Scientist: How can a binder cover greasy methionines while satisfying the polar groups of a neighbouring asparagine and serine loop? That is the problem at this site on a Bacillales pyridoxamine 5'-phosphate oxidase N-terminal domain-containing protein.

The target sequence is: MSKQIPQELSQEQIDFMNDKPLILLSTIDAESNTPNTSAISWVKAHTPTTIRFAVTNNSRTAANVKANPRVSLTMIALGTVYSIVGEAHILEDKIEGIAMPLSKIEVRIEGVFESMFWGAAITQNPAYEKTMNIDKAIALDNQVFAALLS

The starting minibinder, of 81 residues, is: SPRERNRAGLAENAQAFAEQFADPEMPPQEFARHLLRVVLQNSPGLTKEDEEAVLKDRSETSESALVREYFALTLELLKAQ

Structure prediction before any mutation:
């Protein structure tokens, strides 16, 4: 019998995801049908089986999700690399009360894979910092994260 | 039409970014490089000519002089690609 692939995030994975990591999101390009990968930061684990993220509602990422809901999230965490696969569905085309026109998107998790090559461990997680109008950027983050968790 | 909706979406997203993050203390050329990234990320199904038309319109019709400058510089950067 084949081994059952985890279909839920562990509590450690949830805690890491909800602490503002850099997440890589892979979608299938609506025009070329090739993998697209982009970095996202507006991401939260809503439950152990659902992840929510926001992107601008006219982005290529939003268009790709509309054309094909199959997505993968890459999280470099806990000494390793996780690939979290599932189906993405737009919950709100435009989040109310936020100045930026952002879509709220939910991923139903279908599998959580450890995708690190053997014989090695991650020693340093990726980090990033804000570079534009930092006070407004923080205020926007707070609004978006609240909308994702509501 | 899808193309018309996509042009309107590009205009809305680029305008919102420019207004939200406008900063008189940032060199406008530097801001324009970031705004170009927003334009390229929010123009699925649009041609370069569509993108240029949206930027030109925003450079002429946006209420803020600083925002109009951002769009004019971004148009120059797009044309240079």
């Amino acid at each position: 019998m084949s081994k059952q692939i985890p279909q839920e995030l562990s509590q450690e994975q949830i805690d890491f995801m909800n602490d503002k990591p850099l997440i890589l999101l892979s979608t299938i390009d609506a025009e070329s049908n090739t993998p697209n990968t982009s970095a996202i930061s507006w991401v939260k684990a809503h439950t152990p089986t659902t992840i929510r993220f926001a992107v601008t509602n006219n982005s290529r990422t939003a268009a790709n999700v509309k054309a094909n809901p199959r997505v993968s999230l890459t999280m470099i965490a806990l000494g390793t690399v996780y690939s979290i696969v599932g189906e993405a569905h737009i919950l709100e085309d435009k989040i109310e009360g936020i100045a930026m026109p952002l879509s709220k998107i939910e991923v139903r998790i279908e599998g959580v894979f450890e995708s690190m090559f053997w014989g090695a461990a991650i020693t340093q997680n990726p980090a990033y910092e804000k570079t534009m109008n930092i006070d407004k950027a923080i205020a926007l983050d707070n609004q978006v994260f609240a909308a994702l968790l509501s | 039409s899808p193309r018309e909706r996509n042009r309107a979406g590009l205009a809305e997203n680029a305008q919102a970014f420019a207004e939200q993050f406008a900063d008189p203390e940032m060199p406008p050329q530097e801001f324009a490089r970031h705004l170009l990234r927003v334009v390229l990320q929010n123009s699925p199904g649009l041609t370069k000519e569509d993108e240029e038309a949206v930027l030109k319109d925003r450079s002429e019709t946006s209420e803020s002089a600083l925002v109009r400058e951002y769009f004019a510089l971004t148009l120059e950067l797009l044309k240079a690609q």

Colleague: All structures and binding effects here are computed, with none measured. Each round modifies the incumbent, the best design so far.

Scientist: Binder Arg7, in helix 1, has no lasting target contact. After p.Arg7Met, is the binder predicted to attach better?

Colleague: No, about as before. Methionine finds no stable partner either, so the incumbent stays.

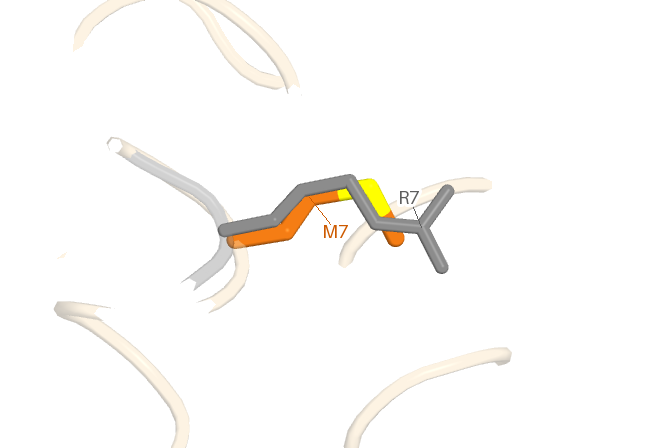
The p.Arg7Met site, with old side chain gray and new orange; target residues, blue in close-ups, are too distant to appear here. Only one of the repeated predictions is pictured each time, with dashes for its possible hydrogen bonds; the discussion ignores those that don't recur across predictions.

Scientist: Binder Phe31, in helix 2, rests against target Met132. Does p.Phe31Gly improve on the incumbent?

Colleague: No, predicted binding declines. Glycine hardly reaches that methionine, though binder Tyr70 now meets it. Removing the ring probably costs nonpolar packing, and glycine may also loosen the helix.

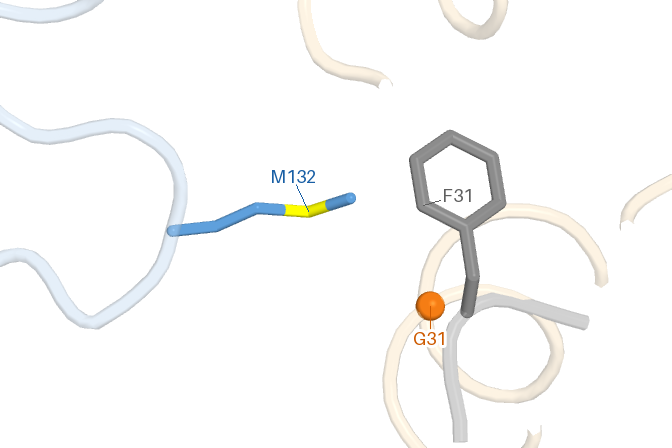
The p.Phe31Gly substitution beside target Met132.

Scientist: Binder Phe17, in helix 1, lies against target Met100 and Met132. What is predicted for p.Phe17Tyr?

Colleague: Decline. Tyrosine only grazes both methionines. Binder Gln20 picks up target Met100, while binder Phe21 loses target Leu140. The added hydroxyl may be unwelcome among these nonpolar side chains.

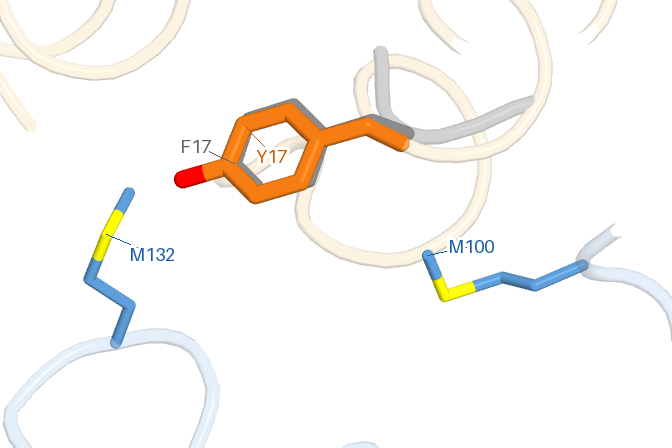
The p.Phe17Tyr substitution with target Met100 and Met132.

Scientist: Binder Asn13, in helix 1, touches target Thr56 and Pro101 and hydrogen-bonds to target Asn57. Is p.Asn13His/p.Phe17Gln, which also replaces the ring against the methionines, harmful or helpful?

Colleague: Very harmful, by prediction. The binder cannot be placed reliably, so there are no new contacts to interpret, and neither substitution can be blamed alone.

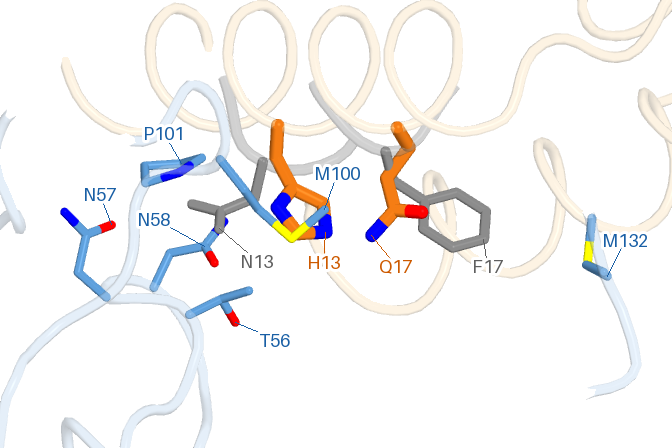
The p.Asn13His/p.Phe17Gln pair with target Thr56, Asn57, Asn58, Met100, Pro101 and Met132.

Scientist: Binder Met26, in the loop after helix 1, also touches target Met132. Does the binder attach better after p.Met26Tyr?

Colleague: No, it is expected to attach about as before. Tyrosine keeps the contact, and the backbone of binder Phe21 gains a hydrogen bond to target Asn133. Either side chain seems adequate cover for the methionine. The starting design remains the incumbent.

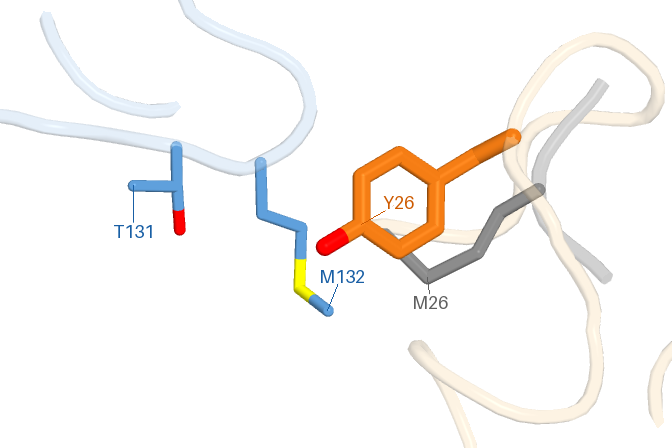
The p.Met26Tyr substitution near target Thr131 and Met132.

Scientist: Binder Gln20, in helix 1, only brushes target Ala99, Met100, Asn133, Lys136 and Leu140, while binder loop residue Ser62 has no persistent contact. Does p.Gln20Tyr/p.Ser62Thr improve binding?

Colleague: Yes, predicted binding improves greatly, and both substitutions carry forward. Binder Tyr20 settles against target Ala99, Lys136 and Leu140 and hydrogen-bonds to the backbones of the latter two. Its own backbone also bonds to that lysine. A broad ring with a polar tip plausibly suits this mixed surface. Binder Thr62 still lacks a steady contact, though this round cannot separate the two effects.

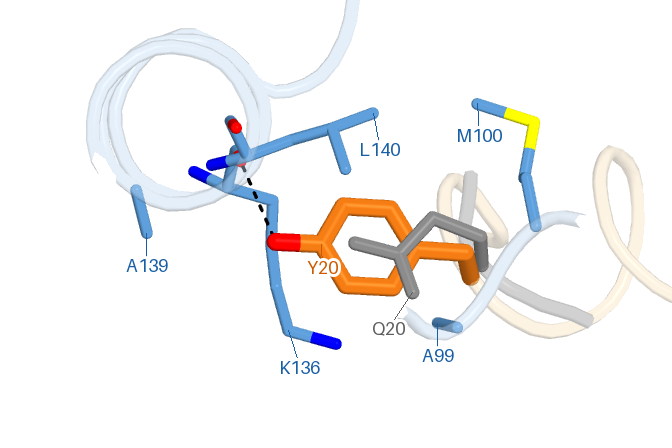
The p.Gln20Tyr substitution among target Ala99, Met100, Lys136, Ala139 and Leu140.

Scientist: Back to binder Phe17, against target Met100 and Met132. What verdict describes the prediction for p.Phe17Met?

Colleague: Neutral, so phenylalanine stays. Methionine reaches both partners, suggesting that nonpolar reach matters more here than aromaticity.

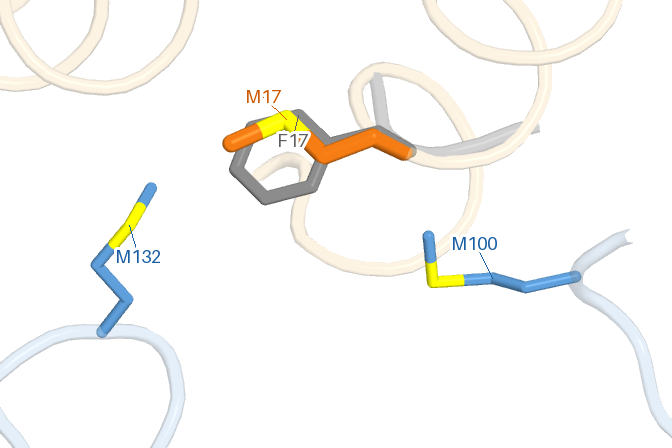
The p.Phe17Met substitution with target Met100 and Met132.

Scientist: Binder Arg5, in helix 1, skims target Asn58. Is changing it along with that same phenylalanine, in p.Arg5Leu/p.Phe17Leu, harmful or helpful?

Colleague: Very harmful to the modelled complex. Binder Leu5 still skims the asparagine, but binder Leu17 holds target Met100 without Met132, and binder Pro44 loses target Ser59. Leucine may be too short to span both methionines, although removing the arginine could also matter.

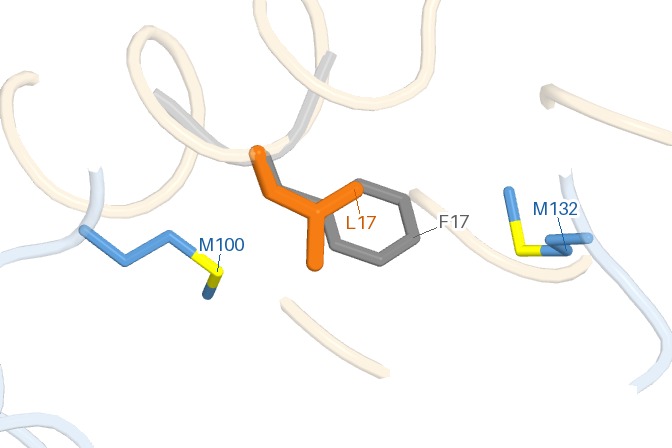
The p.Phe17Leu substitution with target Met100 and Met132.

Scientist: Binder Asn13 touches target Thr56 and Pro101 and bonds to target Asn57. Does the binder attach better after p.Asn13Tyr?

Colleague: No, it is predicted to attach far less well. Tyrosine contacts target Thr56, Met100 and Pro101, but the hydrogen bond disappears. Binder Tyr20 gains target Met100 while losing its bond to the backbone of target Leu140. Extra bulk apparently cannot replace a small, well-placed amide.

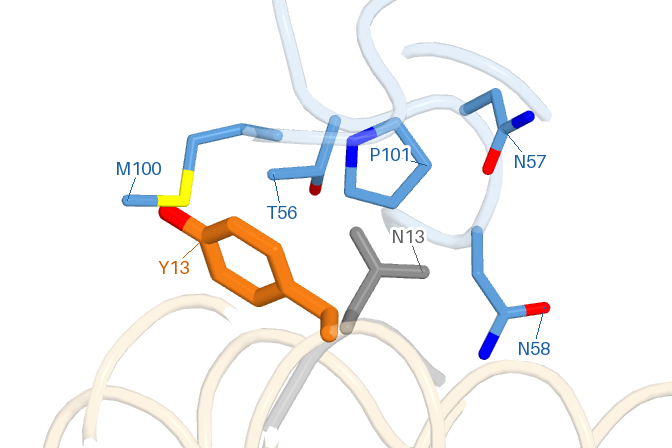
The p.Asn13Tyr substitution among target Thr56, Asn57, Asn58, Met100 and Pro101.

Scientist: Binder His34, in helix 2, leans on target Met132. Compared with the incumbent, does p.His34Lys improve binding?

Colleague: No, computed binding is on a par, and histidine stays. Lysine touches target Thr131 and Met132, its carbon chain perhaps standing in for the ring. Nearby contacts shift, with the backbone of binder Ala22 bonding to target Lys136 instead of Asn133, for no evident net gain.

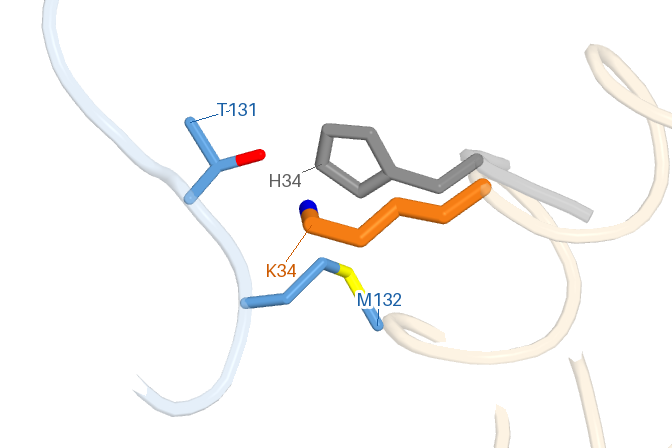
The p.His34Lys substitution beside target Thr131 and Met132.

Scientist: The backbone of binder Asn6, in helix 1, hydrogen-bonds to target Asn58, and binder loop residue Gly45 currently just grazes target Glu31. What is expected of p.Asn6Gln/p.Gly45His?

Colleague: Decline. Binder His45 lies against the glutamate and hydrogen-bonds to it, but binder Gln6 retains only a faint contact with the asparagine. Binder Tyr20 also loses its bond to the backbone of target Leu140. The losses may outweigh the gain, but neither substitution is isolated.

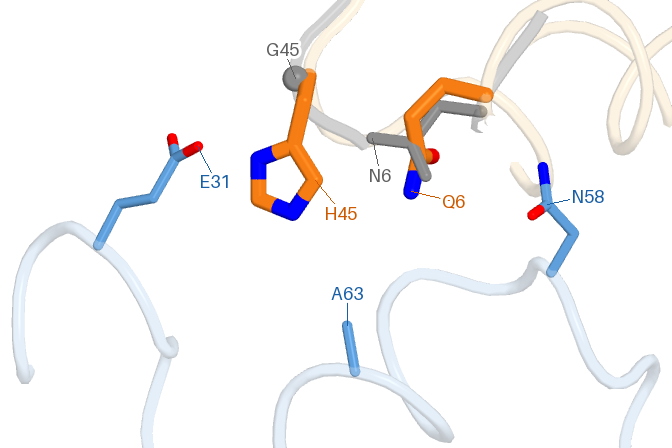
The p.Asn6Gln/p.Gly45His pair with target Glu31, Asn58 and Ala63.

Scientist: Binder Val38, in helix 2, makes no sustained target contact. Is p.Val38Phe harmful or helpful?

Colleague: Helpful, by prediction, and it joins the incumbent. The ring reaches target Thr56 and Met100, probably filling space that valine leaves open. Binder Asn13 trades target Thr56 for Asn58, bonding to its backbone, and target Pro101 now meets binder Ala16 instead of Glu12. The bond from binder Tyr20 to target Leu140 is lost here too, so it seems dispensable.

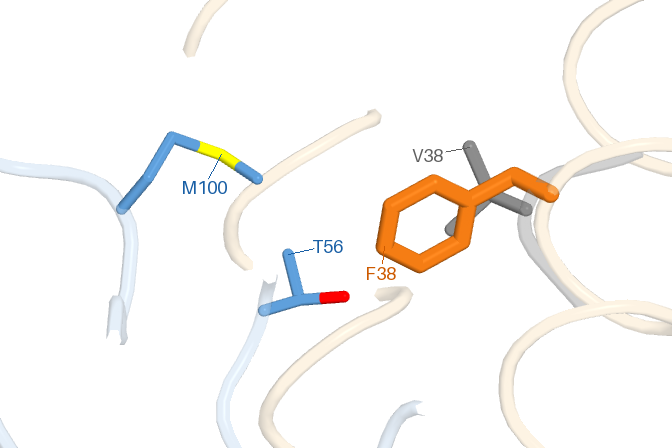
The p.Val38Phe substitution with target Thr56 and Met100.

Scientist: Binder Asn6 bonds to target Asn58, and binder Tyr20 engages target Ala99, Lys136 and Leu140. Does the binder attach better after p.Asn6Leu/p.Tyr20Trp?

Colleague: No, modelled attachment is far weaker. Tryptophan preserves tyrosine's contacts, whereas leucine has no steady partner. Binder Asn13 loses target Asn58 and Pro101, although binder Pro2 and Arg5 gain contacts. Disruption along the target's polar loop is a plausible cause, but the larger ring could contribute.

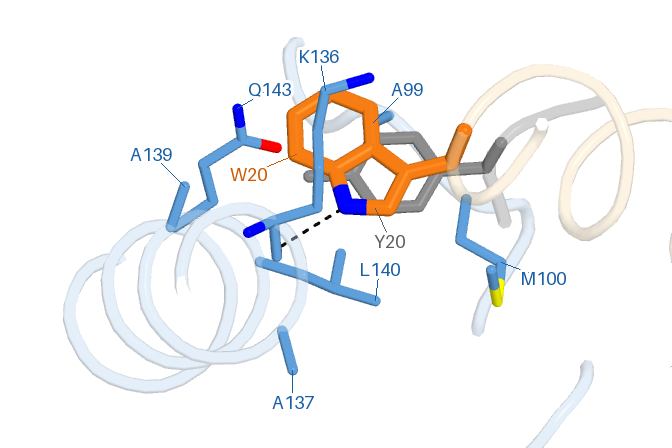
The p.Tyr20Trp substitution among target residues including Ala99, Met100, Lys136 and Leu140.

Scientist: Suppose only that tyrosine, against target Ala99, Lys136 and Leu140, reverts. Does p.Tyr20Gln improve on the incumbent?

Colleague: No, predicted binding declines. Glutamine touches target Met100 and Leu140 and still bonds to the backbone of target Lys136, but no longer nestles against that lysine or target Ala99. Since binder Thr62 remains, this supports a contribution from tyrosine itself.

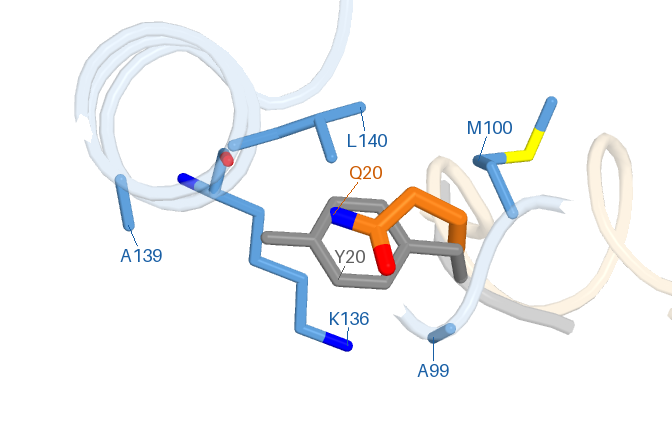
The p.Tyr20Gln substitution with target Ala99, Met100, Lys136, Ala139 and Leu140.

Scientist: Binder Asn42, in helix 2, sits against target Asn58 and Ser59. It hydrogen-bonds to target Thr56 and the serine's backbone, and through its own backbone to that asparagine. What, briefly, is predicted for p.Asn42Phe?

Colleague: Steep decline. Phenylalanine keeps only a contact with target Ser59. Binder Gln41 and Asn13 also lose their bonds to the backbones of target Arg60 and Asn58, respectively. The ring lacks the amide's donor and acceptor and probably crowds this loop.

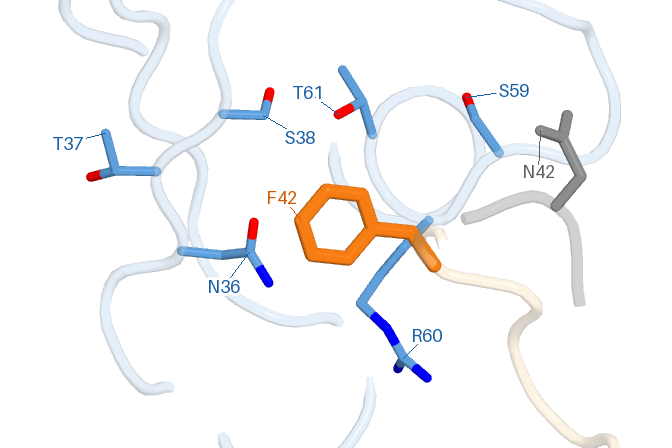
The p.Asn42Phe substitution, with the old binder overlaid on the new pose, near target Asn36, Thr37, Ser38, Ser59, Arg60 and Thr61.

Scientist: Binder Asn6 still has its backbone bond to target Asn58. Is p.Asn6Glu alone harmful or helpful?

Colleague: Very harmful to computed binding. Glutamate makes no stable contact. Binder Glu12 loses its salt bridge to target Lys94, binder Ala16 loses target Met100, and binder Asn13 changes how it bonds to target Asn58. Glutamine, leucine and glutamate variants all lack the original backbone bond, so asparagine may help position this part of helix 1, though the contacts do not show how.

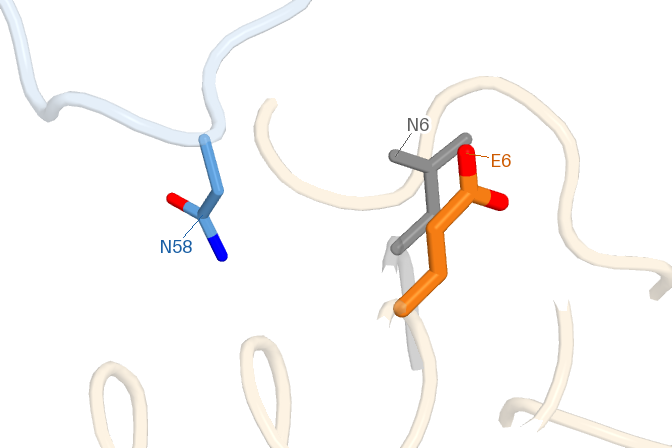
The p.Asn6Glu substitution near target Asn58.

Scientist: Binder Gln41, in helix 2, shares a backbone-to-backbone hydrogen bond with target Arg60. Does the binder attach better after p.Gln41Ser?

Colleague: No, predicted attachment is about as before, and glutamine stays. Serine keeps the bond, presumably because it needs only main-chain atoms.

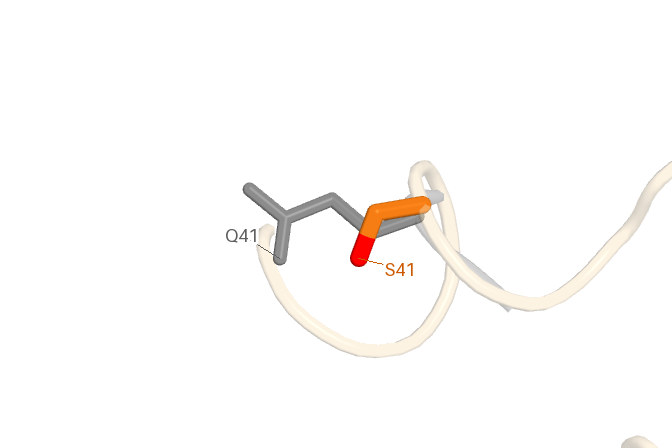
The p.Gln41Ser site, with no target residue near enough to draw.

Scientist: Which design comes out best overall?

Colleague: The one carrying p.Gln20Tyr/p.Val38Phe/p.Ser62Thr. It has a confidently modelled interface and is predicted to bind far better than the start.

Its sequence is: SPRERNRAGLAENAQAFAEYFADPEMPPQEFARHLLRFVLQNSPGLTKEDEEAVLKDRSETTESALVREYFALTLELLKAQ

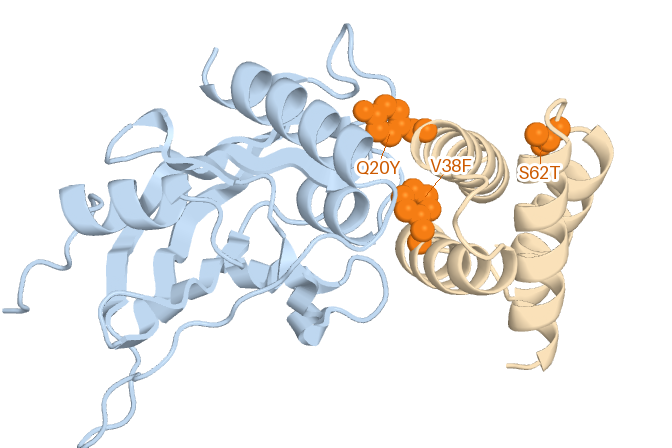
The whole final complex, with target pale blue, binder pale orange and side chains that differ from the start as orange spheres.

Scientist: What does this target want from a binder?

Colleague: The predictions favor nonpolar cover for target Met100 and Met132. On the binder, that means phenylalanine or methionine at 17 to reach both, phenylalanine over glycine at 31, and phenylalanine over valine at 38. They also favor tyrosine at binder position 20, combining packing against target Ala99, Lys136 and Leu140 with hydrogen bonding.

Along target Thr56 to Ser59, they favor small amides, namely binder Asn6, Asn13 and Asn42. Binder positions 7, 26, 34 and 41 each tolerate the alternative tried, without predicted gain. The things to avoid on the binder are a hydroxyl on the ring at 17, glutamate at 6, and bulky aromatics at 13 or 42, where they give up hydrogen bonds to the target's polar stretch.